The binder covers a largely nonpolar stretch of a GFA family protein, where strands and neighbouring proline-rich loops form a surface with a few charged residues at its edges.

Target: MTHKGSCQCGAIAIEVTGEPALAAHCHCLDCQKSGGAGHLSFAFYPEAQVKVTGELTRYASKTDAGNMMTRSFCPVCGSRILGESDGVPGMTGVALGVLDESDDIAPAMSFYAKRLRKWDHLAEAIPAFDELPPRK

Starting binder, an 89-residue miniprotein: GGHLSEEERREIFRRAREYLEEGYSPFMAAMKLSGEGPFNPEALREVYRELLEEVREEIPNYEENMRFVRALEAQHLRQARARERRRNQ

Computed backbone of the complex, before any changes:
Amino acid sequence: MTHKGSCQCGAIAIEVTGEPALAAHCHCLDCQKSGGAGHLSFAFYPEAQVKVTGELTRYASKTDAGNMMTRSFCPVCGSRILGESDGVPGMTGVALGVLDESDDIAPAMSFYAKRLRKWDHLAEAIPAFDELPPRK
Amino acid sequence: GGHLSEEERREIFRRAREYLEEGYSPFMAAMKLSGEGPFNPEALREVYRELLEEVREEIPNYEENMRFVRALEAQHLRQARARERRRNQ
């Protein structure tokens, strides 16, 4: 199966093949700041399953969990496209919001529920966790 | 359910054990196993849970790790059902 998507302005095209190894909502502060939202929704794929056309700009920072997270976005319109962590090597996180017709991708859990903003809410009927999975 | 050969069971067990020995958490090992082969997700869940119970004392934060593993397994089972529905259309 294949999902296609783009940034808002169309300068970045993305295609993912197969099914995600993990789909989740994340409420951490970095996701809130980088997305301008209460949470971001991502699907993680083996990197070979993700194809990007166009020039991305990258921002790397240390997460609350201590990993280096690189966030990639369109330099023209700002759309957040990818997230890649050195704590999850070989996996590429794709923002669900840029994948067209992706309702068949269902997040299975929410991370950093302890950071839930009062004006946001957790997805119903899926587990919520206060942080990320233990590293060990 | 799915059909599971003894050869498939041994391969799943071996790969899962290798990931855990490399230092992957149970959650991370489950993610990697889901992406590697044409394993039936129900069979993978059964074999992987057997392994985790066998080495329970060697896994730090076992109960918390299992909460994440169970959530991930539920995702993979839903994905397999959706895949089956698409093939039957």

All structures and effects described here are model predictions, and none has been checked by experiment. Each variant is made from the template, the best design so far, and compared with it. Edited residues always belong to the binder.

## Variant 1: L72D, Q79Y

In the binder's fourth helix, L72 rests on target L22, while Q79 touches target E19 and hydrogen-bonds to the backbone of P20. What do L72D and Q79Y do? Computed binding drops sharply, and no reliable pose emerges. Burying a charge against leucine is probably costly, though the tyrosine may contribute.

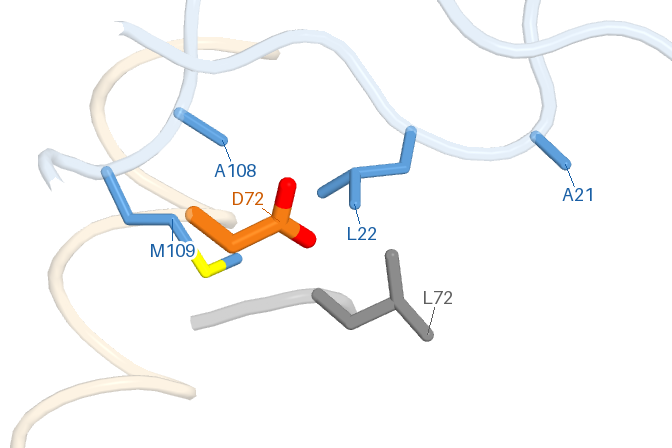
L72D near target L22 and M109, with the old side chain gray, the new one orange and target residues blue. Each close-up shows one of several predicted models, with close polar atoms joined by dashes; the text counts only contacts that most of the models share.

## Variant 2: F68Y, R78D

F68 nestles among target F111, F129, L132, P133 and P134, while R78 only grazes A108 and its neighbours. How do F68Y and R78D fare? They are predicted to be very damaging, leaving the binder's placement uncertain. The nonpolar pocket may not accommodate a hydroxyl, but the charge reversal is also a suspect.

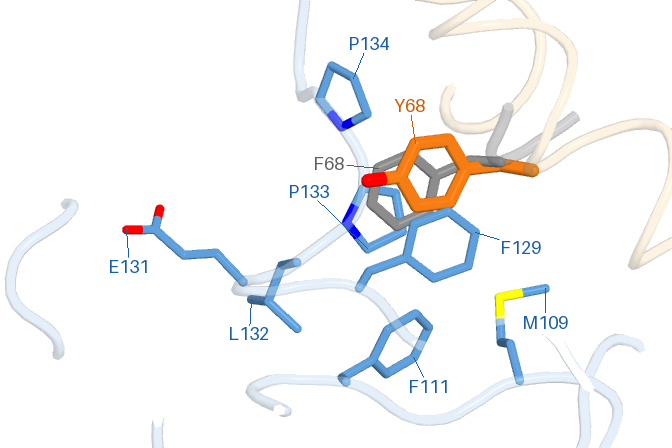
F68Y among target F111, F129 and P133.

## Variant 3: R83Q, R86K

Near the binder's C-terminus, R83 and R86 both form salt bridges with target E19. What follows from R83Q and R86K? Computed binding goes down. Q83 touches target M1 and hydrogen-bonds to D104, while K86 makes little contact. Losing the original bridges probably matters, even though binder R45 now pairs with E19.

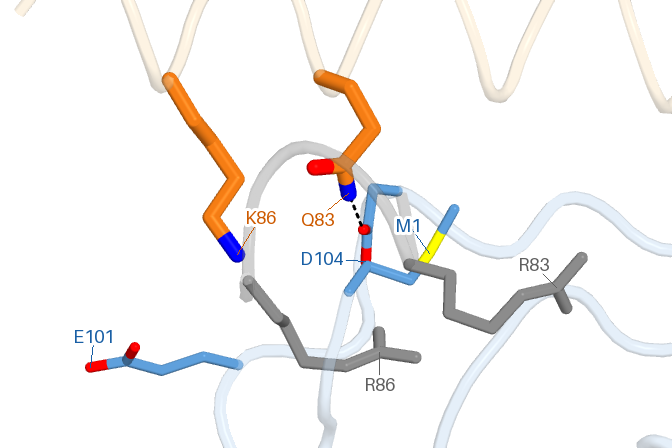
R83Q and R86K with target M1, E101 and D104.

## Variant 4: E64K, R67H, F68H, Q79M

E64 touches target P134, R67 lies on F129, F68 fills the pocket between them, and Q79 meets E19 and P20. What about E64K, R67H, F68H and Q79M together? They are predicted to impair binding severely, with no dependable pose. A smaller, more polar ring at 68 is one plausible cause.

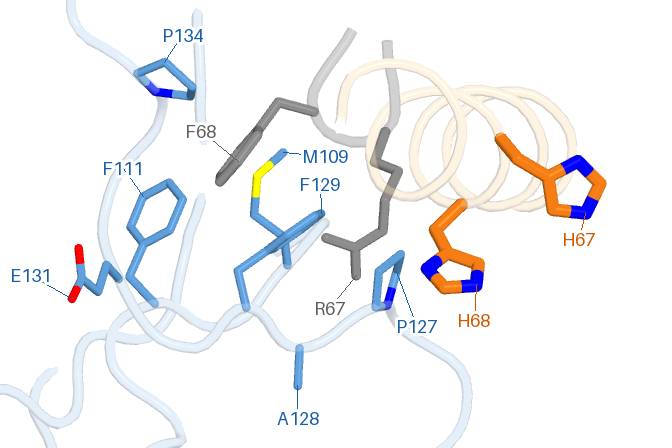
F68H and R67H near target F111, F129 and P134.

## Variant 5: F27M, N61V

F27, in the second helix, contacts target L22, M109 and P133; loop residue N61 brushes P134. How does the interface respond to F27M and N61V? Computed binding falls steeply, and the complex cannot be placed with confidence. Flexible methionine may span these residues less well than a rigid ring.

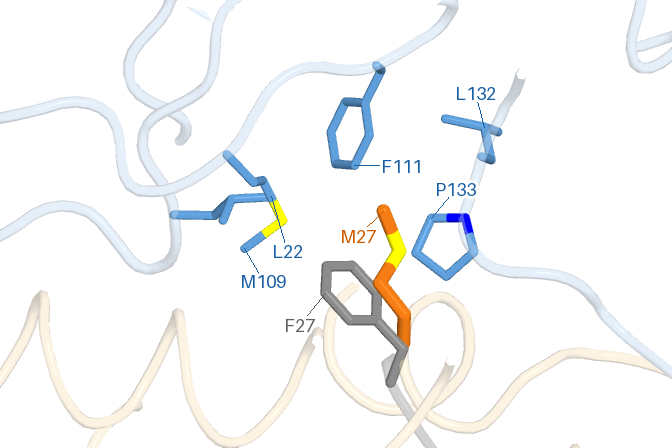
F27M beside target L22, M109 and P133.

## Variant 6: V55I, Q75M

V55, in the third helix, has no lasting target contact. Q75 hydrogen-bonds to the target backbone at P20, A21 and A23 and touches L22 and A108. What comes of V55I and Q75M? Computed binding goes up, and this becomes the template. M75 trades the hydrogen bonds for packing against target L22, A23 and A108, while binder Y24 and K32 reach P89. This nonpolar spot may suit methionine, although I55 could help indirectly.

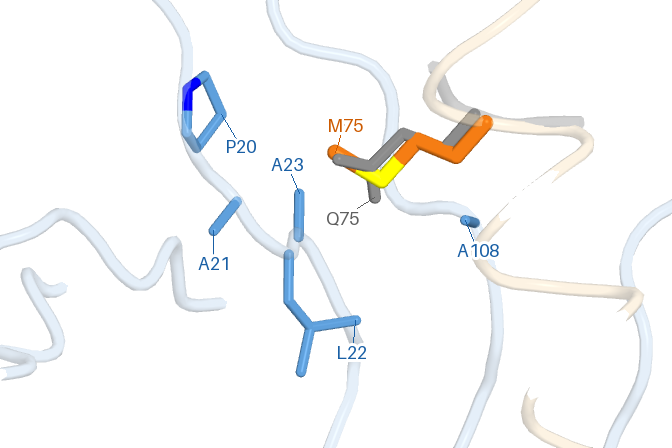
Q75M with target L22, A23 and A108.

## Variant 7: M31Y, E64Y, R67Y, R78K

M31 sits against target L22, F44 and M91. E64 touches P134, R67 touches F129, and R78 skims A108. What happens with M31Y, E64Y, R67Y and R78K? The set is predicted to be highly damaging, and no convincing pose is found. The tyrosines may crowd the interface, but none can be singled out.

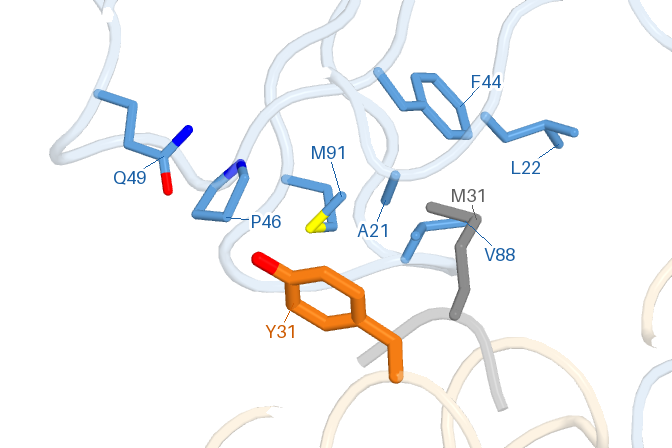
M31Y near target L22, F44 and M91.

## Variant 8: E36R, N61Q

E36 makes no steady target contact, while N61 touches target P134 and hydrogen-bonds to the K136 backbone. Do E36R and N61Q matter? Computed binding goes down a long way. Q61 keeps the P134 contact without the hydrogen bond, R36 stays unengaged, and the binder's contacts with target P89 loosen. Asparagine's shorter reach may fit better, though this hardly explains so large an effect.

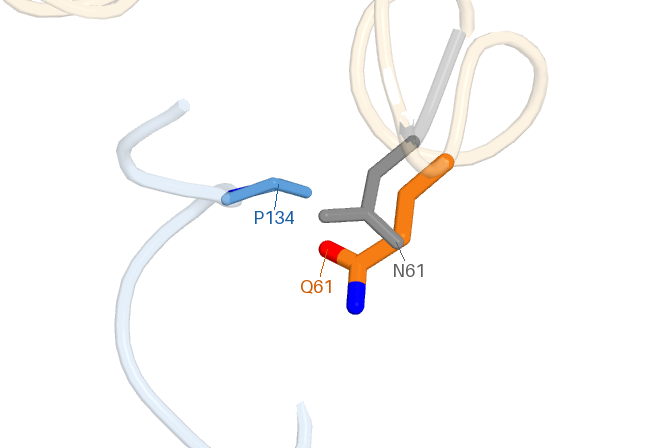
N61Q beside target P134.

## Variant 9: P60E, R86G

Loop residue P60 leans on target K136, and R86 pairs with E19. What is the effect of P60E and R86G? They are predicted to impair binding greatly. The pose shifts, E60 scarcely reaches K136, and G86 has no partner. A looser loop and the missing salt bridge could both be responsible.

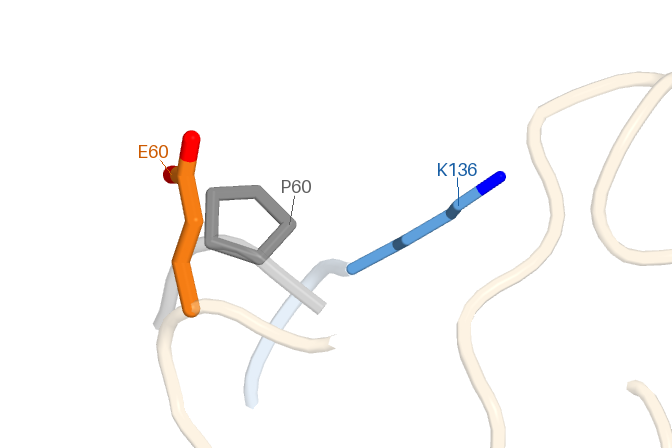
P60E beside target K136.

## Variant 10: G35S, L72F

G35 lies at the fringe of target A21, P46, Q49 and M91, and L72 contacts L22. Where do G35S and L72F lead? Computed binding declines markedly. S35 meets M91, but F72 only skims L22, and binder F68, A71 and M75 each lose contact with part of the target. The ring may fit poorly where leucine sat.

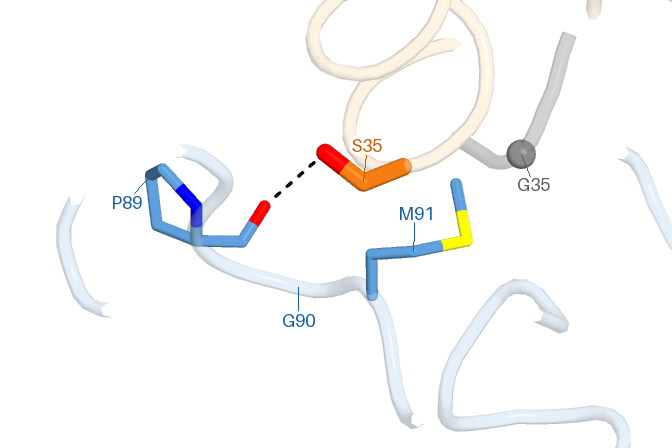
G35S near target P89, G90 and M91.

## Variant 11: Y24V, M31W

Y24 lies on target P89, and M31 on L22, F44 and M91. How do Y24V and M31W compare? The pair is predicted to be strongly damaging. V24 leaves P89, W31 touches V88 instead of M91, and binder E64 and N65 come off target P134. Tryptophan's bulk may displace the binder while valine offers less surface.

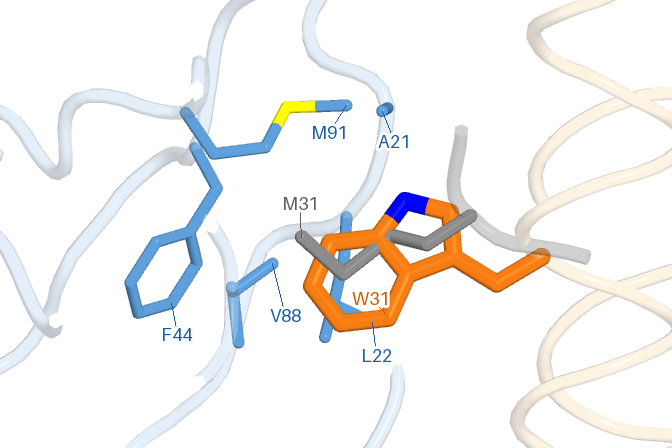
W31 replacing M31 among target L22, F44, V88 and M91.

## Variant 12: K32E, Q79L

K32 touches target M91 and hydrogen-bonds to the P89 backbone; Q79 does likewise with E19 and the P20 backbone. What do K32E and Q79L bring? Computed binding drops substantially. E32 makes only glancing contact, while L79 still touches E19 and P20. Neither new side chain normally donates a hydrogen bond, which may explain the loss.

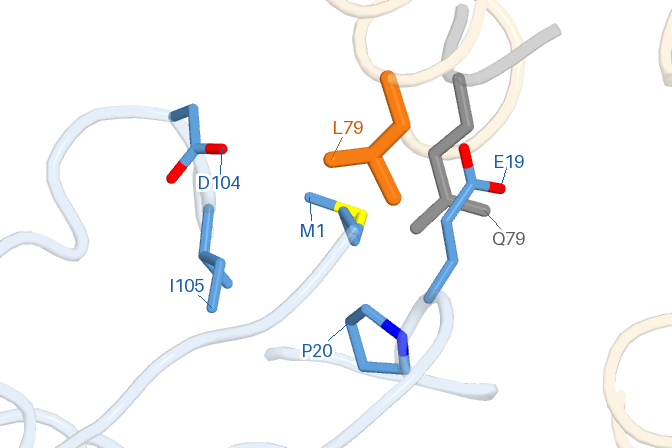
Q79L near target E19, P20 and D104.

## Variant 13: G23A, F27L, N65Q, A71D

G23 grazes target R135 and K136, and F27 contacts L22, M109 and P133. N65 meets P134 and the K136 backbone, and A71 lies against M109 and F129. What of G23A, F27L, N65Q and A71D? They are predicted to impair binding heavily, with no trustworthy pose. A charge in nonpolar surroundings at 71 and the lost ring at 27 are likely causes.

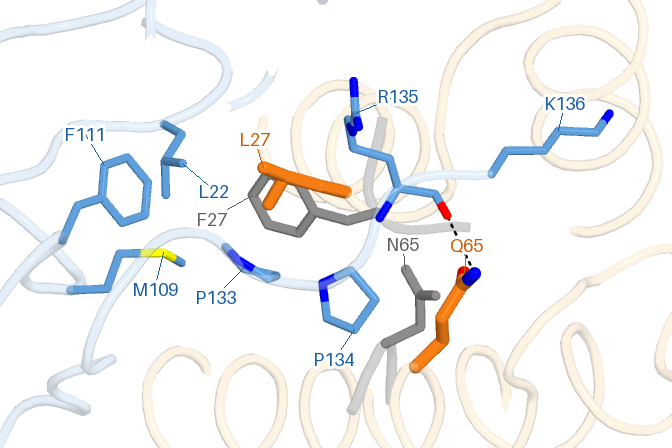
F27L and N65Q with target L22, M109, P133 and P134.

## Variant 14: K32F, Q79R

K32 still meets target P89 and M91, and Q79 meets E19 and P20. How do K32F and Q79R play out? They are predicted to be advantageous, and both enter the template. F32 packs against target V88, P89 and M91. R79 forms a salt bridge with E19, touches P20 and hydrogen-bonds to the D104 backbone. A ring on a nonpolar patch and a positive charge near acids both make sense, but their shares cannot be separated.

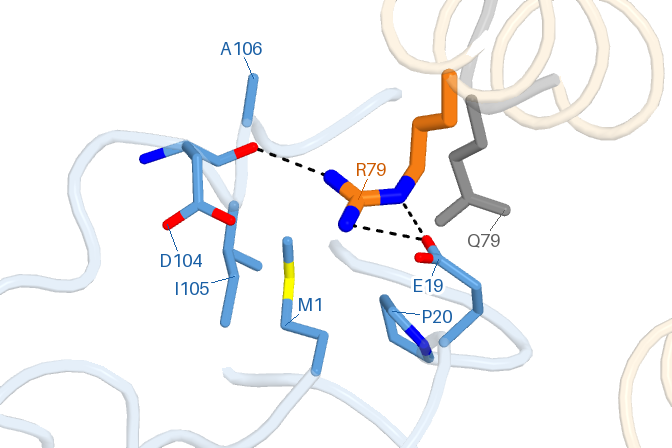
Q79R with target E19, P20 and D104.

## Variant 15: F68I, R83N

F68 occupies the pocket around target F111, F129 and P133, and R83 pairs with E19. What results from F68I and R83N? Computed binding goes down. I68 retains only F129, and N83 no longer reaches E19. An underfilled pocket and a lost salt bridge probably both count.

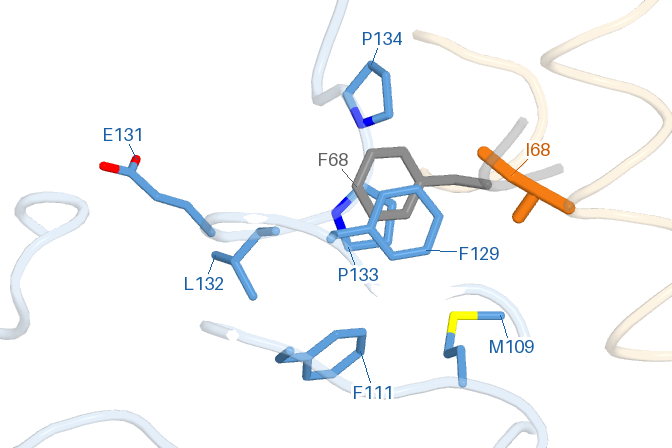
F68I near target F111, F129 and P133.

## Variant 16: P38R, I59V, N65D, R70E

P38, I59 and R70 have no persistent target contacts, and N65 now just brushes target P134. Do P38R, I59V, N65D and R70E change anything? The combination is predicted to improve binding and becomes the template. The contacts stay essentially the same and do not explain the gain, which might reflect the binder's shape or charge distribution.

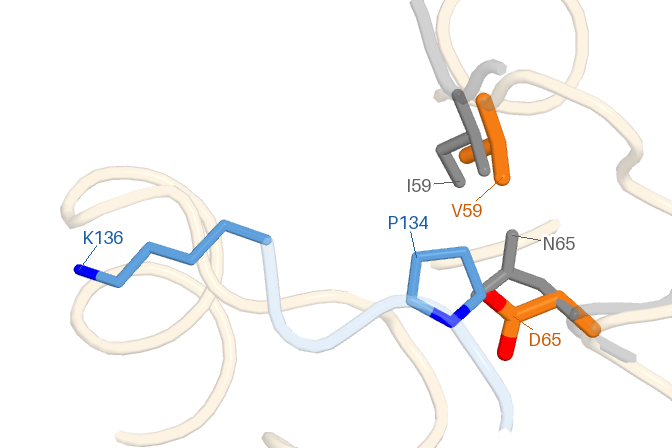
N65D and I59V with target P134 and K136.

## Variant 17: E21R, R49E

Neither E21, in the binder's first helix, nor R49, in its third, steadily touches the target. What do E21R and R49E do? Computed binding falls considerably. The new residues also stay clear, yet binder F27 loses target L22 and binder M75 loses target A23. The cause is presumably indirect, perhaps altered charge interactions within the binder.

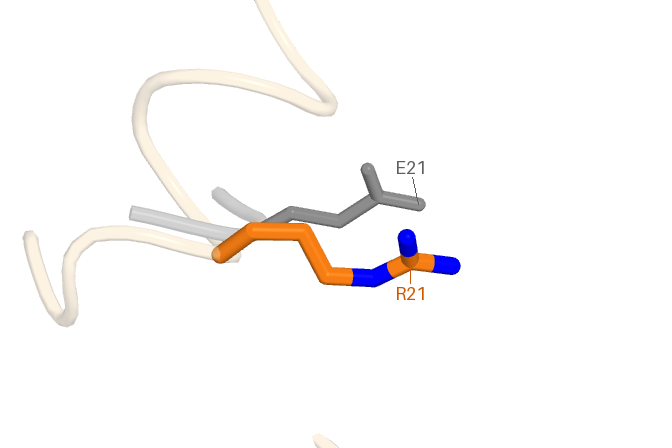
E21R, with no target residue close enough to draw.

## Variant 18: R67D, R78F, R79M, R83M

R67 lies on target F129, and R78 skims A108. R79 pairs with E19 and D104, and R83 with E19. How do R67D, R78F, R79M and R83M fare? They are predicted to be severely damaging, and the pose is unresolved. Removing the positive charges facing the target's acids is a likely contributor.

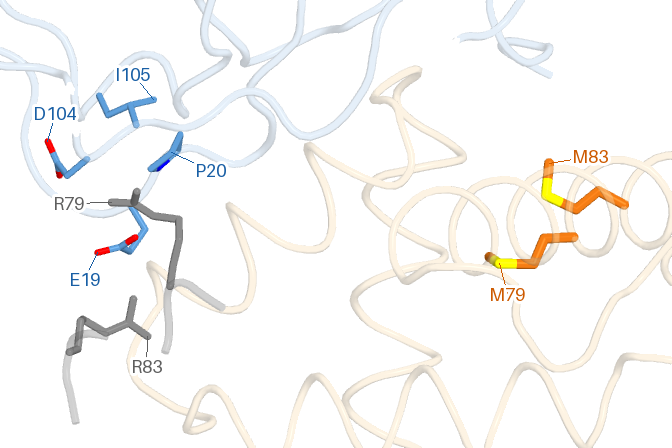
R79M and R83M near target E19 and D104.

## Variant 19: Y24F, M31I, L72W, R78H

Y24 now touches target K136, M31 touches A21 and L22, L72 touches L22, and R78 grazes A108. What follows from Y24F, M31I, L72W and R78H? Computed binding goes down sharply. H78 gains target A106 and W72 hydrogen-bonds to the A21 backbone, but W72 leaves L22, I31 loses A21 and F24 loses K136. Disturbed packing around L22 may be the main cost.

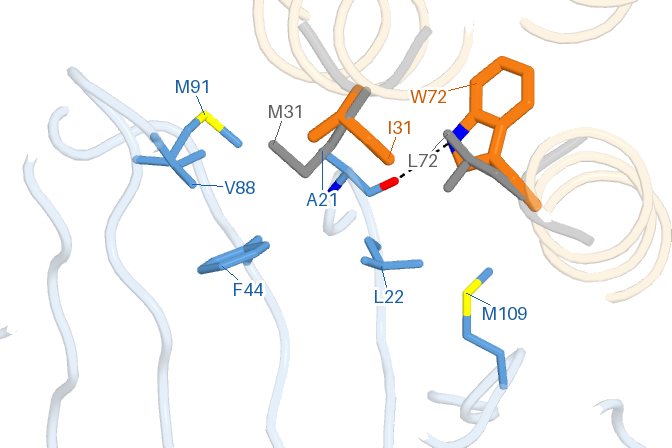
M31I and L72W around target A21 and L22.

## What the target wants

The best design is variant 16, which carries K32F, P38R, V55I, I59V, N65D, R70E, Q75M and Q79R. Its predicted binding is far better than the starting binder's, and its interface is modelled with confidence.

Final sequence: GGHLSEEERREIFRRAREYLEEGYSPFMAAMFLSGEGRFNPEALREVYRELLEEIREEVPNYEEDMRFVEALEAMHLRRARARERRRNQ

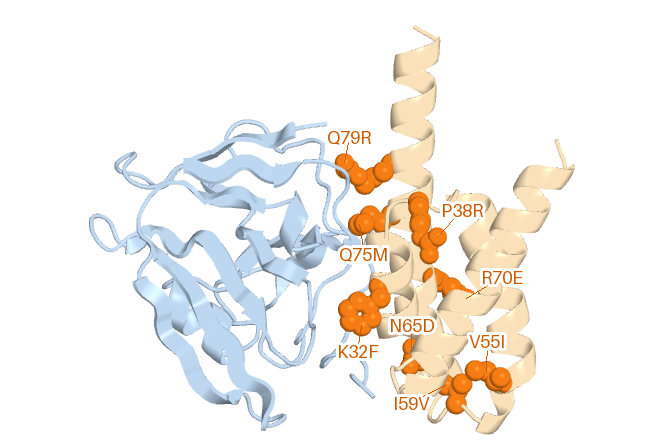
The final complex, with the target pale blue, the binder pale orange and side chains that differ from the start as orange spheres.

The predictions favor a nonpolar centre around target L22 and M109, covered by binder F27, M31, A71, L72 and M75. They favor phenylalanine at binder 68, in the pocket of target F111, F129, L132 and P133, and at 32, against target V88, P89 and M91. At the rim, arginines at binder 79 and 83 complement target E19, with R79 also reaching D104, while binder Y24, S25 and M28 hold the target's C-terminal tail.

Because edits came in groups, these preferences remain inferences. The predictions argue against acids at 32, 71 or 72, large rings at 31 or 72, replacing F27 or F68, and removing the arginines that face target E19. Even charge changes away from the interface accompany large computed losses, so those positions need care too.